Mutating a minibinder against the SufE-like protein slr1419

The target is the uncharacterized SufE-like protein slr1419 from Synechocystis sp.

Target sequence: MNRLSIIFPNLVMANATLPPNLAKIVERFQRHTDPKKRYEQLLWYGKKLEPMMEEGKIAANKVQGCVSQVYITADLEDGKVMYQGDSDAQLVKGLVALLIQGLNGLTPTEIVELTPDFIEATGLQVSLTPSRANGFYNIFKMMQTKAIAFQLGQSYGEG

Starting minibinder sequence: NEMEKIMKQVRRILRKLKTKREVREEAERPAKKLERTLKKNGMFSKKEIREIMREVRKAIRKAERAL

Predicted starting complex, target first:
Amino acid sequence: MNRLSIIFPNLVMANATLPPNLAKIVERFQRHTDPKKRYEQLLWYGKKLEPMMEEGKIAANKVQGCVSQVYITADLEDGKVMYQGDSDAQLVKGLVALLIQGLNGLTPTEIVELTPDFIEATGLQVSLTPSRANGFYNIFKMMQTKAIAFQLGQSYGEG
Amino acid sequence: NEMEKIMKQVRRILRKLKTKREVREEAERPAKKLERTLKKNGMFSKKEIREIMREVRKAIRKAERAL
């Protein structure tokens, strides 16, 4: 057994149970224990976020409980959820981009069944202010809420 | 091979029939699973779960009434 598996067994188990893209993201953050390095990784994710269509920036798509303005849209493509998102704050754009890369292409059921444990596994709560850490949870919660709506539509014959 | 054509049509008709009981059973199972999932995943309060499940049950009743 290597020293990493002895010291951080929960982190190894969490990655093994996550969807592939999300597991890769969590692993990238876990490679660096330095909060400054994790902050820089988050900004890198934000730079990759594709611009959101202006039509999607409506009140119905605004994430509640965030100090920054955050918008999330979701579409169902061949049974898979495809999110888009944006924010007026660069660091929060990173959180949005992280979640989009981790969750896009999953089924509604896969998204609804996720627990928030992966958020703790990133270690980002040490690098973020309390309000931004709370915002991270609220963005994920919004994404799950949209997935619940799709899951119900699939169960009752919506396509 | 007229018998095979007839049986294919009968099977097609039976697959399209839905009773109020079938709608209730086919809808209730995923609704109960969703409620258990929401209680376990820790993202939603008791109040929020009640509101979500209220909307789900409303949709089930609407589907049942359409029969």

All structures and outcomes here are computed rather than measured, with each effect judged by comparing how predicted interfaces score.

What does M43->L do in the loop between the binder's second and third helices? It comes out behind the starting design in the prediction. Methionine nestles among the target's P116, Y137, F140 and K141, whereas the leucine variant cannot be placed with confidence. Both side chains are hydrophobic, so the difference may lie in shape, since methionine is unbranched and more flexible.

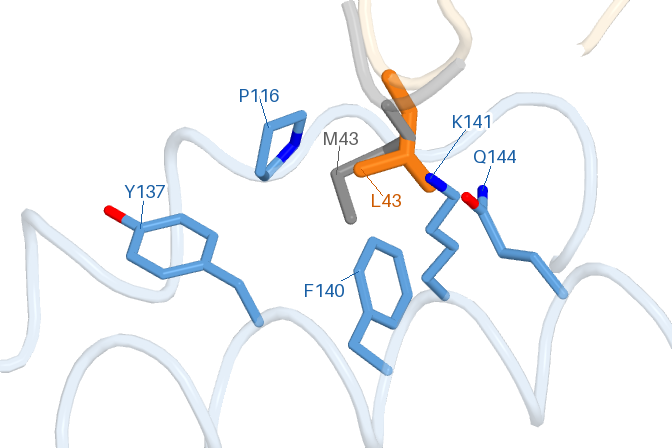
M43->L beside target P116, Y137, F140, K141 and Q144, with the old side chain gray, the new one orange and target residues blue. Here and below, any dashes link polar atoms that lie close in one sampled model; some don't hold up in repeat predictions, and the text doesn't count them.

How do K33->R and N41->E fare together on the binder's second helix? The pair is predicted to be severely damaging. K33 only grazes target E113, while N41 hydrogen bonds to the backbone of target V112 and rests against T115. The variant has no reliable pose. Glutamate cannot donate a side-chain hydrogen bond as asparagine does, which could matter, though neither mutation is tested alone.

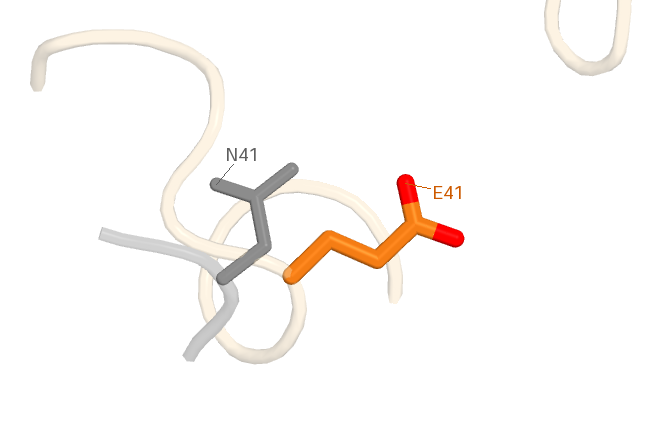
N41->E, with the old binder laid onto the new pose and no target residue near enough to draw.

Does I60->L on the binder's third helix make a difference? It is predicted to be neutral. Either side chain leans on target Y156, suggesting that this contact is indifferent to where the chain branches. A few contacts appear on the binder's first helix, but the starting design remains the running best.

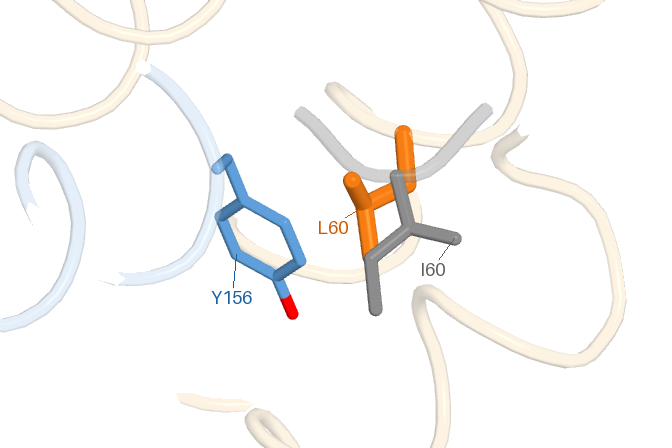
I60->L next to target Y156.

What about F44->Q in the binder's loop? This variant is inferior by the score. Phenylalanine lies against target K141 and I148, and with glutamine the binder's placement becomes uncertain. A polar amide is probably a poor substitute for a broad ring that can cover both an isoleucine and the hydrocarbon stem of a lysine.

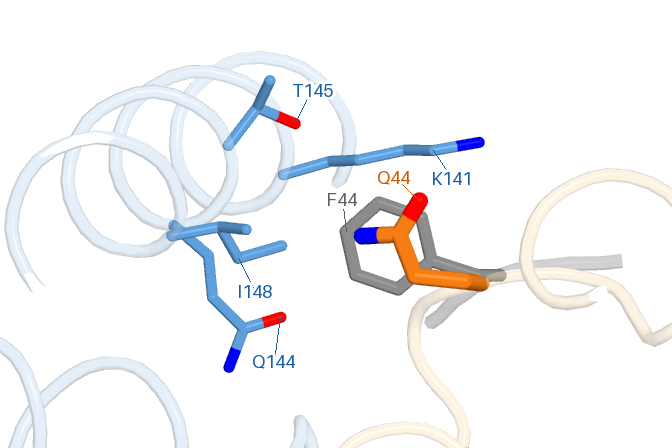
F44->Q with target K141, Q144, T145 and I148.

What happens when T37->I on the second helix accompanies M43->L? The combination is predicted to be tolerated, with no net gain. I37 touches target V112 and E113 as threonine does, while L43 keeps methionine's neighbors and adds a hydrogen bond from its backbone to target K141. Leucine can therefore occupy this site in the model, and T37->I may offset its cost.

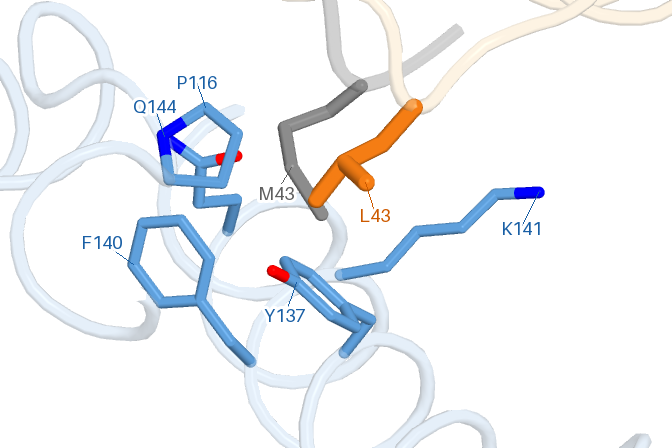
M43->L among target P116, Y137, F140, K141 and Q144.

How does the second helix respond to A31->T with L34->V? The pair is probably deleterious in the prediction. A31 only brushes target Y156, but L34 sits against target I148 and L152, and the variant yields no dependable pose. Valine may be too short for that patch, and both new residues branch near the backbone, which helices tend to disfavor. Either mutation could be responsible.

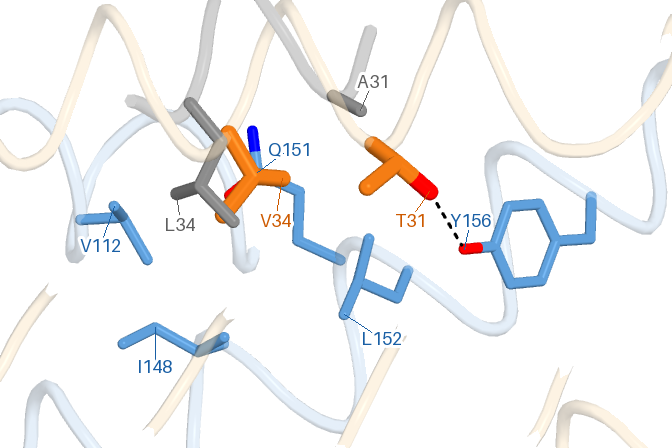
L34->V and A31->T with target V112, I148, Q151, L152 and Y156.

Where does A27->D, on the same helix, leave the design? It comes out behind in the prediction. The small alanine lies against target Y156, and the aspartate variant has no convincing placement. A plausible reason is the cost of pressing a charge against an aromatic ring, where it would lose some of its surrounding water.

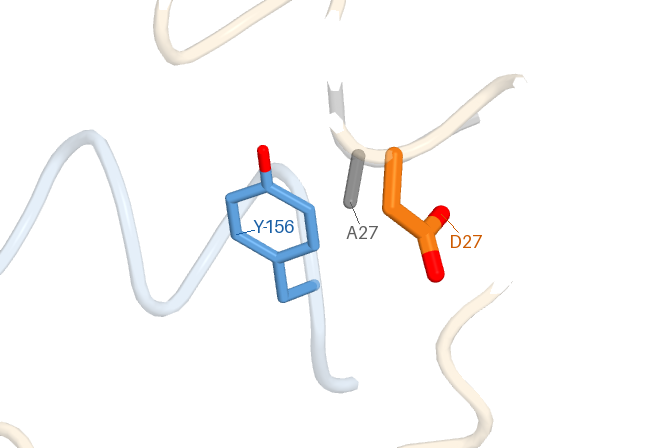
A27->D beside target Y156.

What comes of pairing N41->S on the second helix with V56->Y on the third? Together they are predicted to be damaging. N41 bonds to the backbone of target V112 and V56 touches target L152, but the new pose is too uncertain to compare. Serine may fall short or tyrosine may crowd its neighbors, and this trial cannot separate the two.

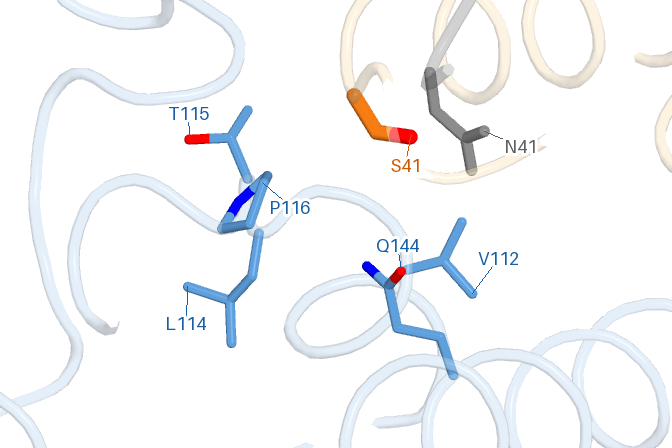
N41->S with target V112, L114, T115, P116 and Q144.

How does A27->M compare with the running best? It is level by the score. Methionine keeps alanine's contact with target Y156 and adds a backbone hydrogen bond to it, while binder T37 loses touch with target E113. Since a larger residue is tolerated here, aspartate's trouble is more likely its charge or its weak preference for helices than its size.

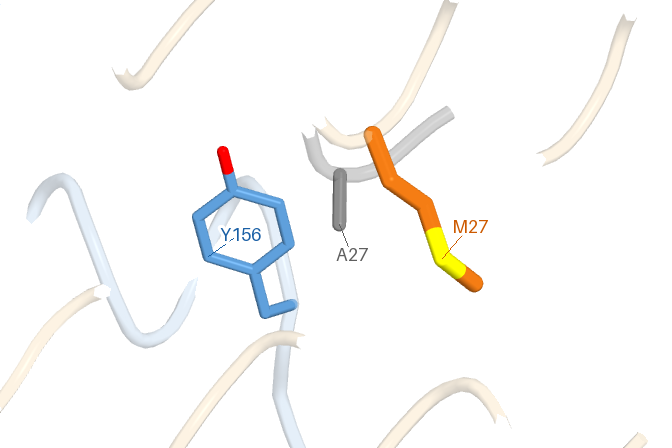
A27->M beside target Y156.

Does V56->M on the third helix change the picture? It is predicted to be neutral. Methionine meets target L152 just as valine does, so the longer chain finds no new partner. Elsewhere, binder K5 reaches target A60 and binder E26 reaches target Y156, without a clear effect on the outcome.

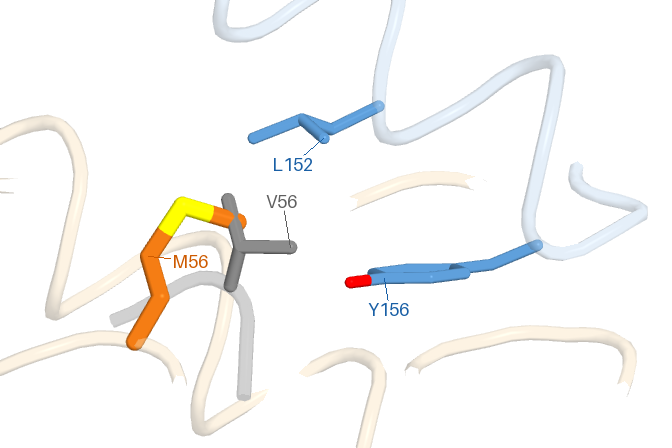
V56->M with target L152 and Y156.

What if E2->N on the first helix is combined with M43->L? The result is about even with the running best in the prediction. Neither E2 nor N2 holds a lasting contact with the target, and L43 occupies methionine's site with a backbone hydrogen bond to target K141. The binder shifts, gaining a salt bridge from its K62 to target E158 while its L34 leaves target I148. Again, leucine's cost seems to depend on its company.

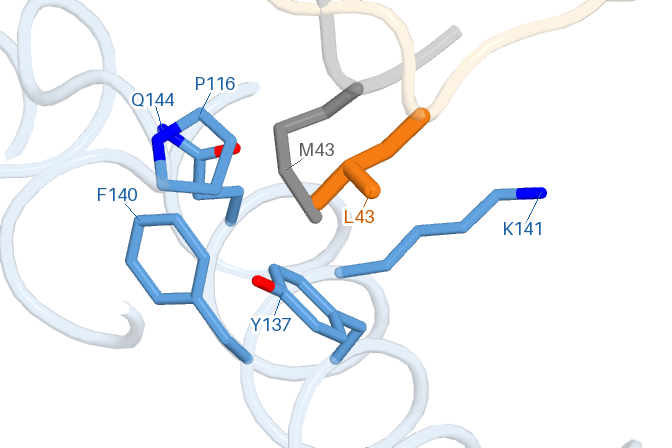
M43->L surrounded by target P116, Y137, F140, K141 and Q144.

How does an aromatic residue fare in the loop, with M43->Y? It is predicted to be deleterious. Methionine's fit against target P116, Y137, F140 and K141 gives way to an uncertain pose. Taken with leucine's mixed results, this suggests that the site suits a slender, adaptable chain better than a branched one or a rigid ring.

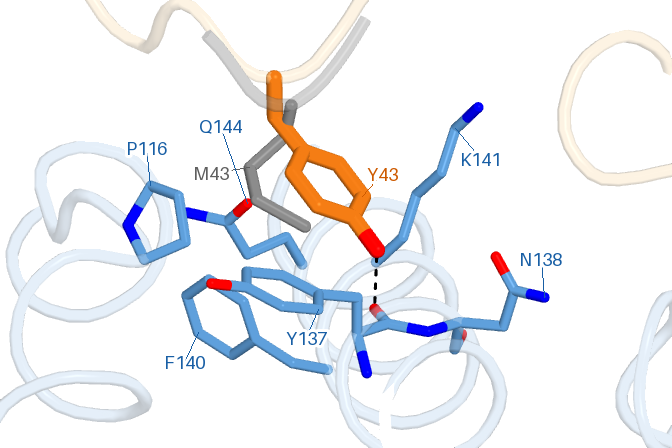
M43->Y with target P116, Y137, N138, F140, K141 and Q144.

What is the effect of P30->H on the second helix plus I52->M on the third? The variant is inferior by the score, so the starting design is still the running best. P30 touches target S155, whereas I52 has no regular partner on the target. Without a trustworthy new pose, the contacts cannot explain the loss or assign it to either mutation.

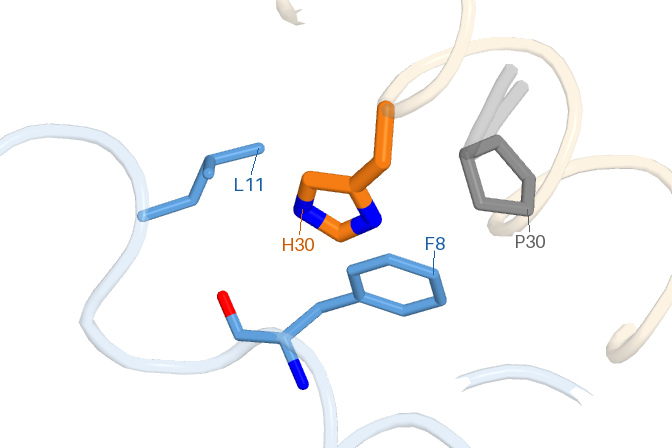
P30->H with target F8 and L11, the old binder laid onto the new pose.

What do E2->N on the first helix and E26->F on the second do together? They come out far ahead in the prediction, and both enter the running best. Neither glutamate has a consistent target contact, but N2 touches and hydrogen bonds to target T145, and F26 lies against target Y156. Binder I13 also meets target L152 and binder K16 forms a salt bridge with target E158, while some second-helix contacts lapse. Pairing two aromatic rings and drawing in the first helix are plausible reasons for the gain, though neither mutation is isolated.

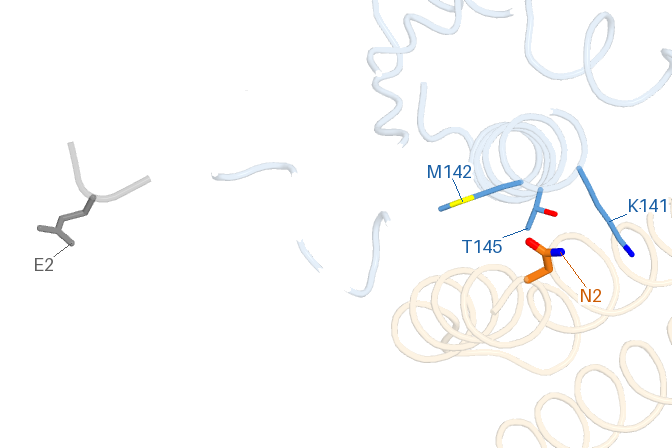
E2->N with target K141, M142 and T145, the old binder laid onto the new pose.

On this new background, how does I6->Q in the first helix fare? It is predicted to be strongly deleterious. Isoleucine rests on target T145 and I148, whereas glutamine ends up against target A149 and F150 in a shifted pose. Binder N2 loses its bond to target T145, and binder I13 leaves target L152. A hydrophobic residue here appears to help keep the helix aligned.

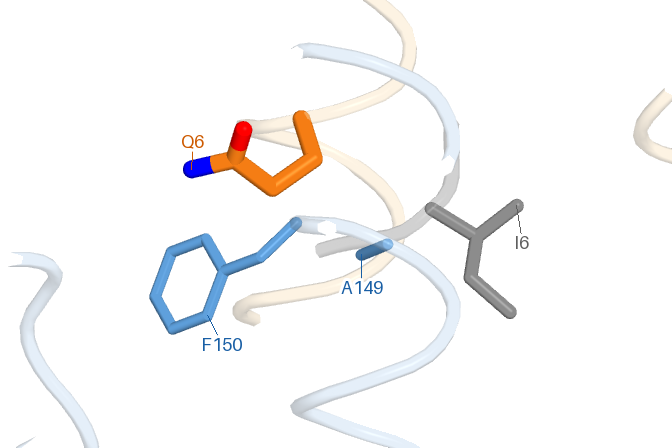
I6->Q with target A149 and F150, the old binder laid onto the new pose.

What does N41->V do on the second helix? It is predicted to be beneficial and joins the running best. Asparagine at this stage hydrogen bonds to target Q144 and the backbone of target V112, and valine trades those bonds for packing against the same residues. The site may prefer a compact nonpolar group, since buried polar groups must pay for shedding water. That would also fit the losses in the glutamate and serine pairs better than a need for the hydrogen bond does.

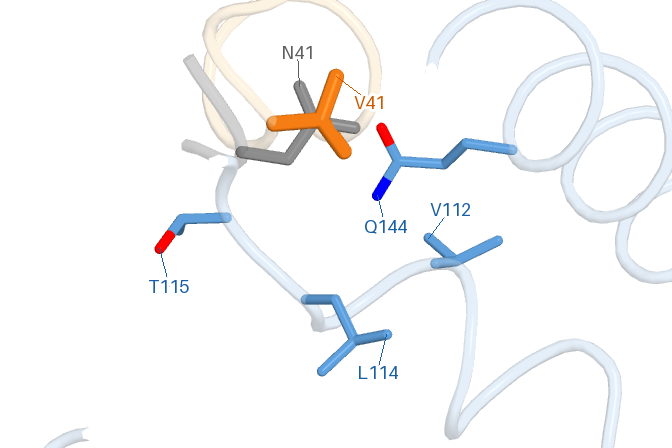
N41->V with target V112, L114, T115 and Q144.

What follows from V41->N together with M43->L? The design comes out far behind in the prediction, and the running best keeps V41 and M43. Asparagine bonds to target Q144 but lacks valine's contact with V112. Leucine retains methionine's partners and adds target Q144, while binder Q9 lets go of target A149. Undoing the valine probably explains part of the drop, and leucine may add to it.

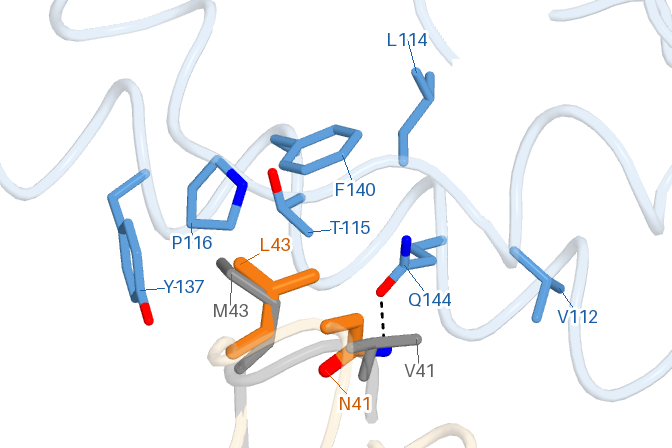
M43->L and V41->N with target V112, L114, T115, P116, Y137, F140 and Q144.

How does the first helix take K5->I? The variant is superior by the score and becomes the running best. Lysine hydrogen bonds to the backbone of target A60, but it also puts its positive charge beside target K146. Isoleucine instead settles against target M142, T145 and K146, and farther away binder V41 gains target I148 and binder L34 gains target L152. Relief of repulsion and added nonpolar packing likely both contribute.

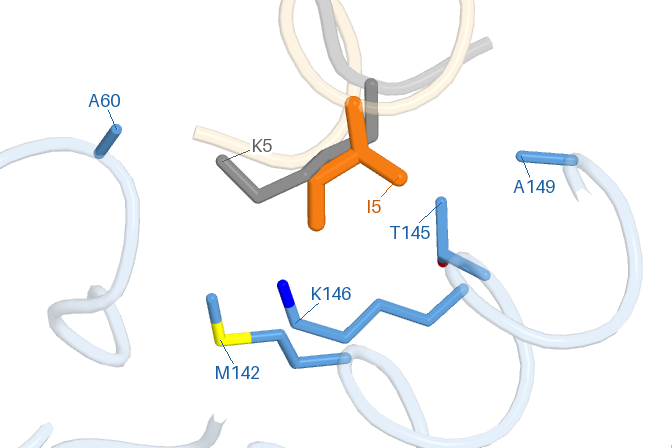
K5->I with target A60, M142, T145, K146 and A149.

What does E48->M do on the third helix? It is predicted to be tolerated but brings no gain, so E48 stays. Glutamate forms a salt bridge with target K141, and methionine finds no lasting partner. The bridge seems to contribute little, as is common for charge pairs that water can reach.

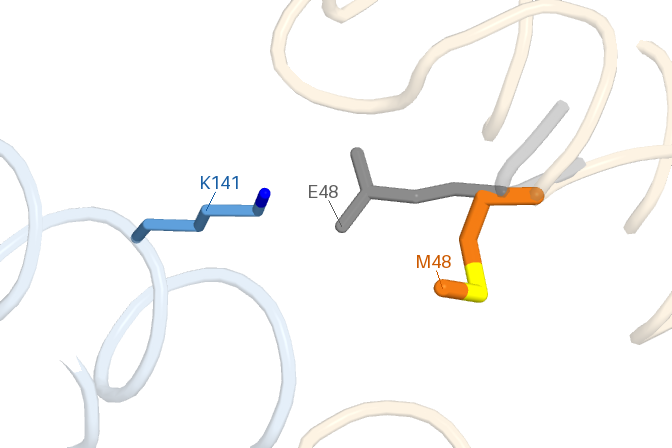
E48->M beside target K141.

The best design overall carries E2->N, K5->I, E26->F and N41->V. It comes out far ahead of the start in the prediction, with a confidently modelled interface.

Final sequence: NNMEIIMKQVRRILRKLKTKREVREFAERPAKKLERTLKKVGMFSKKEIREIMREVRKAIRKAERAL

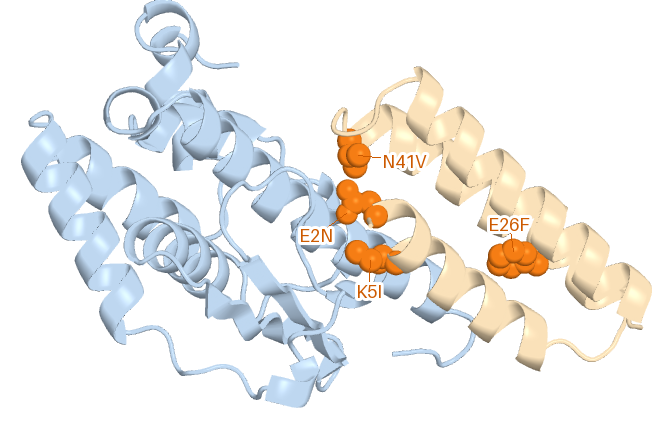
The whole final complex, with the target pale blue, the binder pale orange and the side chains that differ from the start as orange spheres.

The predictions favor a binder that covers the target's helical surface from Y137 to G153, and the loop residue Y156 beyond it, with mostly nonpolar side chains. On the binder's first helix, that means isoleucines at 5 and 6 around target T145, and I13 against target L152 and Y156. Binder Q9 and K16 add hydrogen bonds to the target backbone. Asparagine at binder position 2 and an aromatic ring at 26, facing target Y156, are favored as a pair.

Further along the binder, the preference is for a compact hydrophobic residue at 41 against target V112, Q144 and I148, a flexible methionine at 43 among target P116, Y137, F140 and K141, and phenylalanine at 44 over target K141 and T145. Binder L34 is probably worth keeping, while positions 48, 56 and 60 each tolerate a nonpolar replacement.

The predictions argue against a positive charge beside target K146, glutamine in place of the binder's I6 or F44, aspartate at 27 and tyrosine at 43. Leucine at 43 at best breaks even. An extra hydrogen bond is no guarantee of stronger predicted binding: at both 5 and 41, the favored residue gives up hydrogen bonding for a nonpolar fit.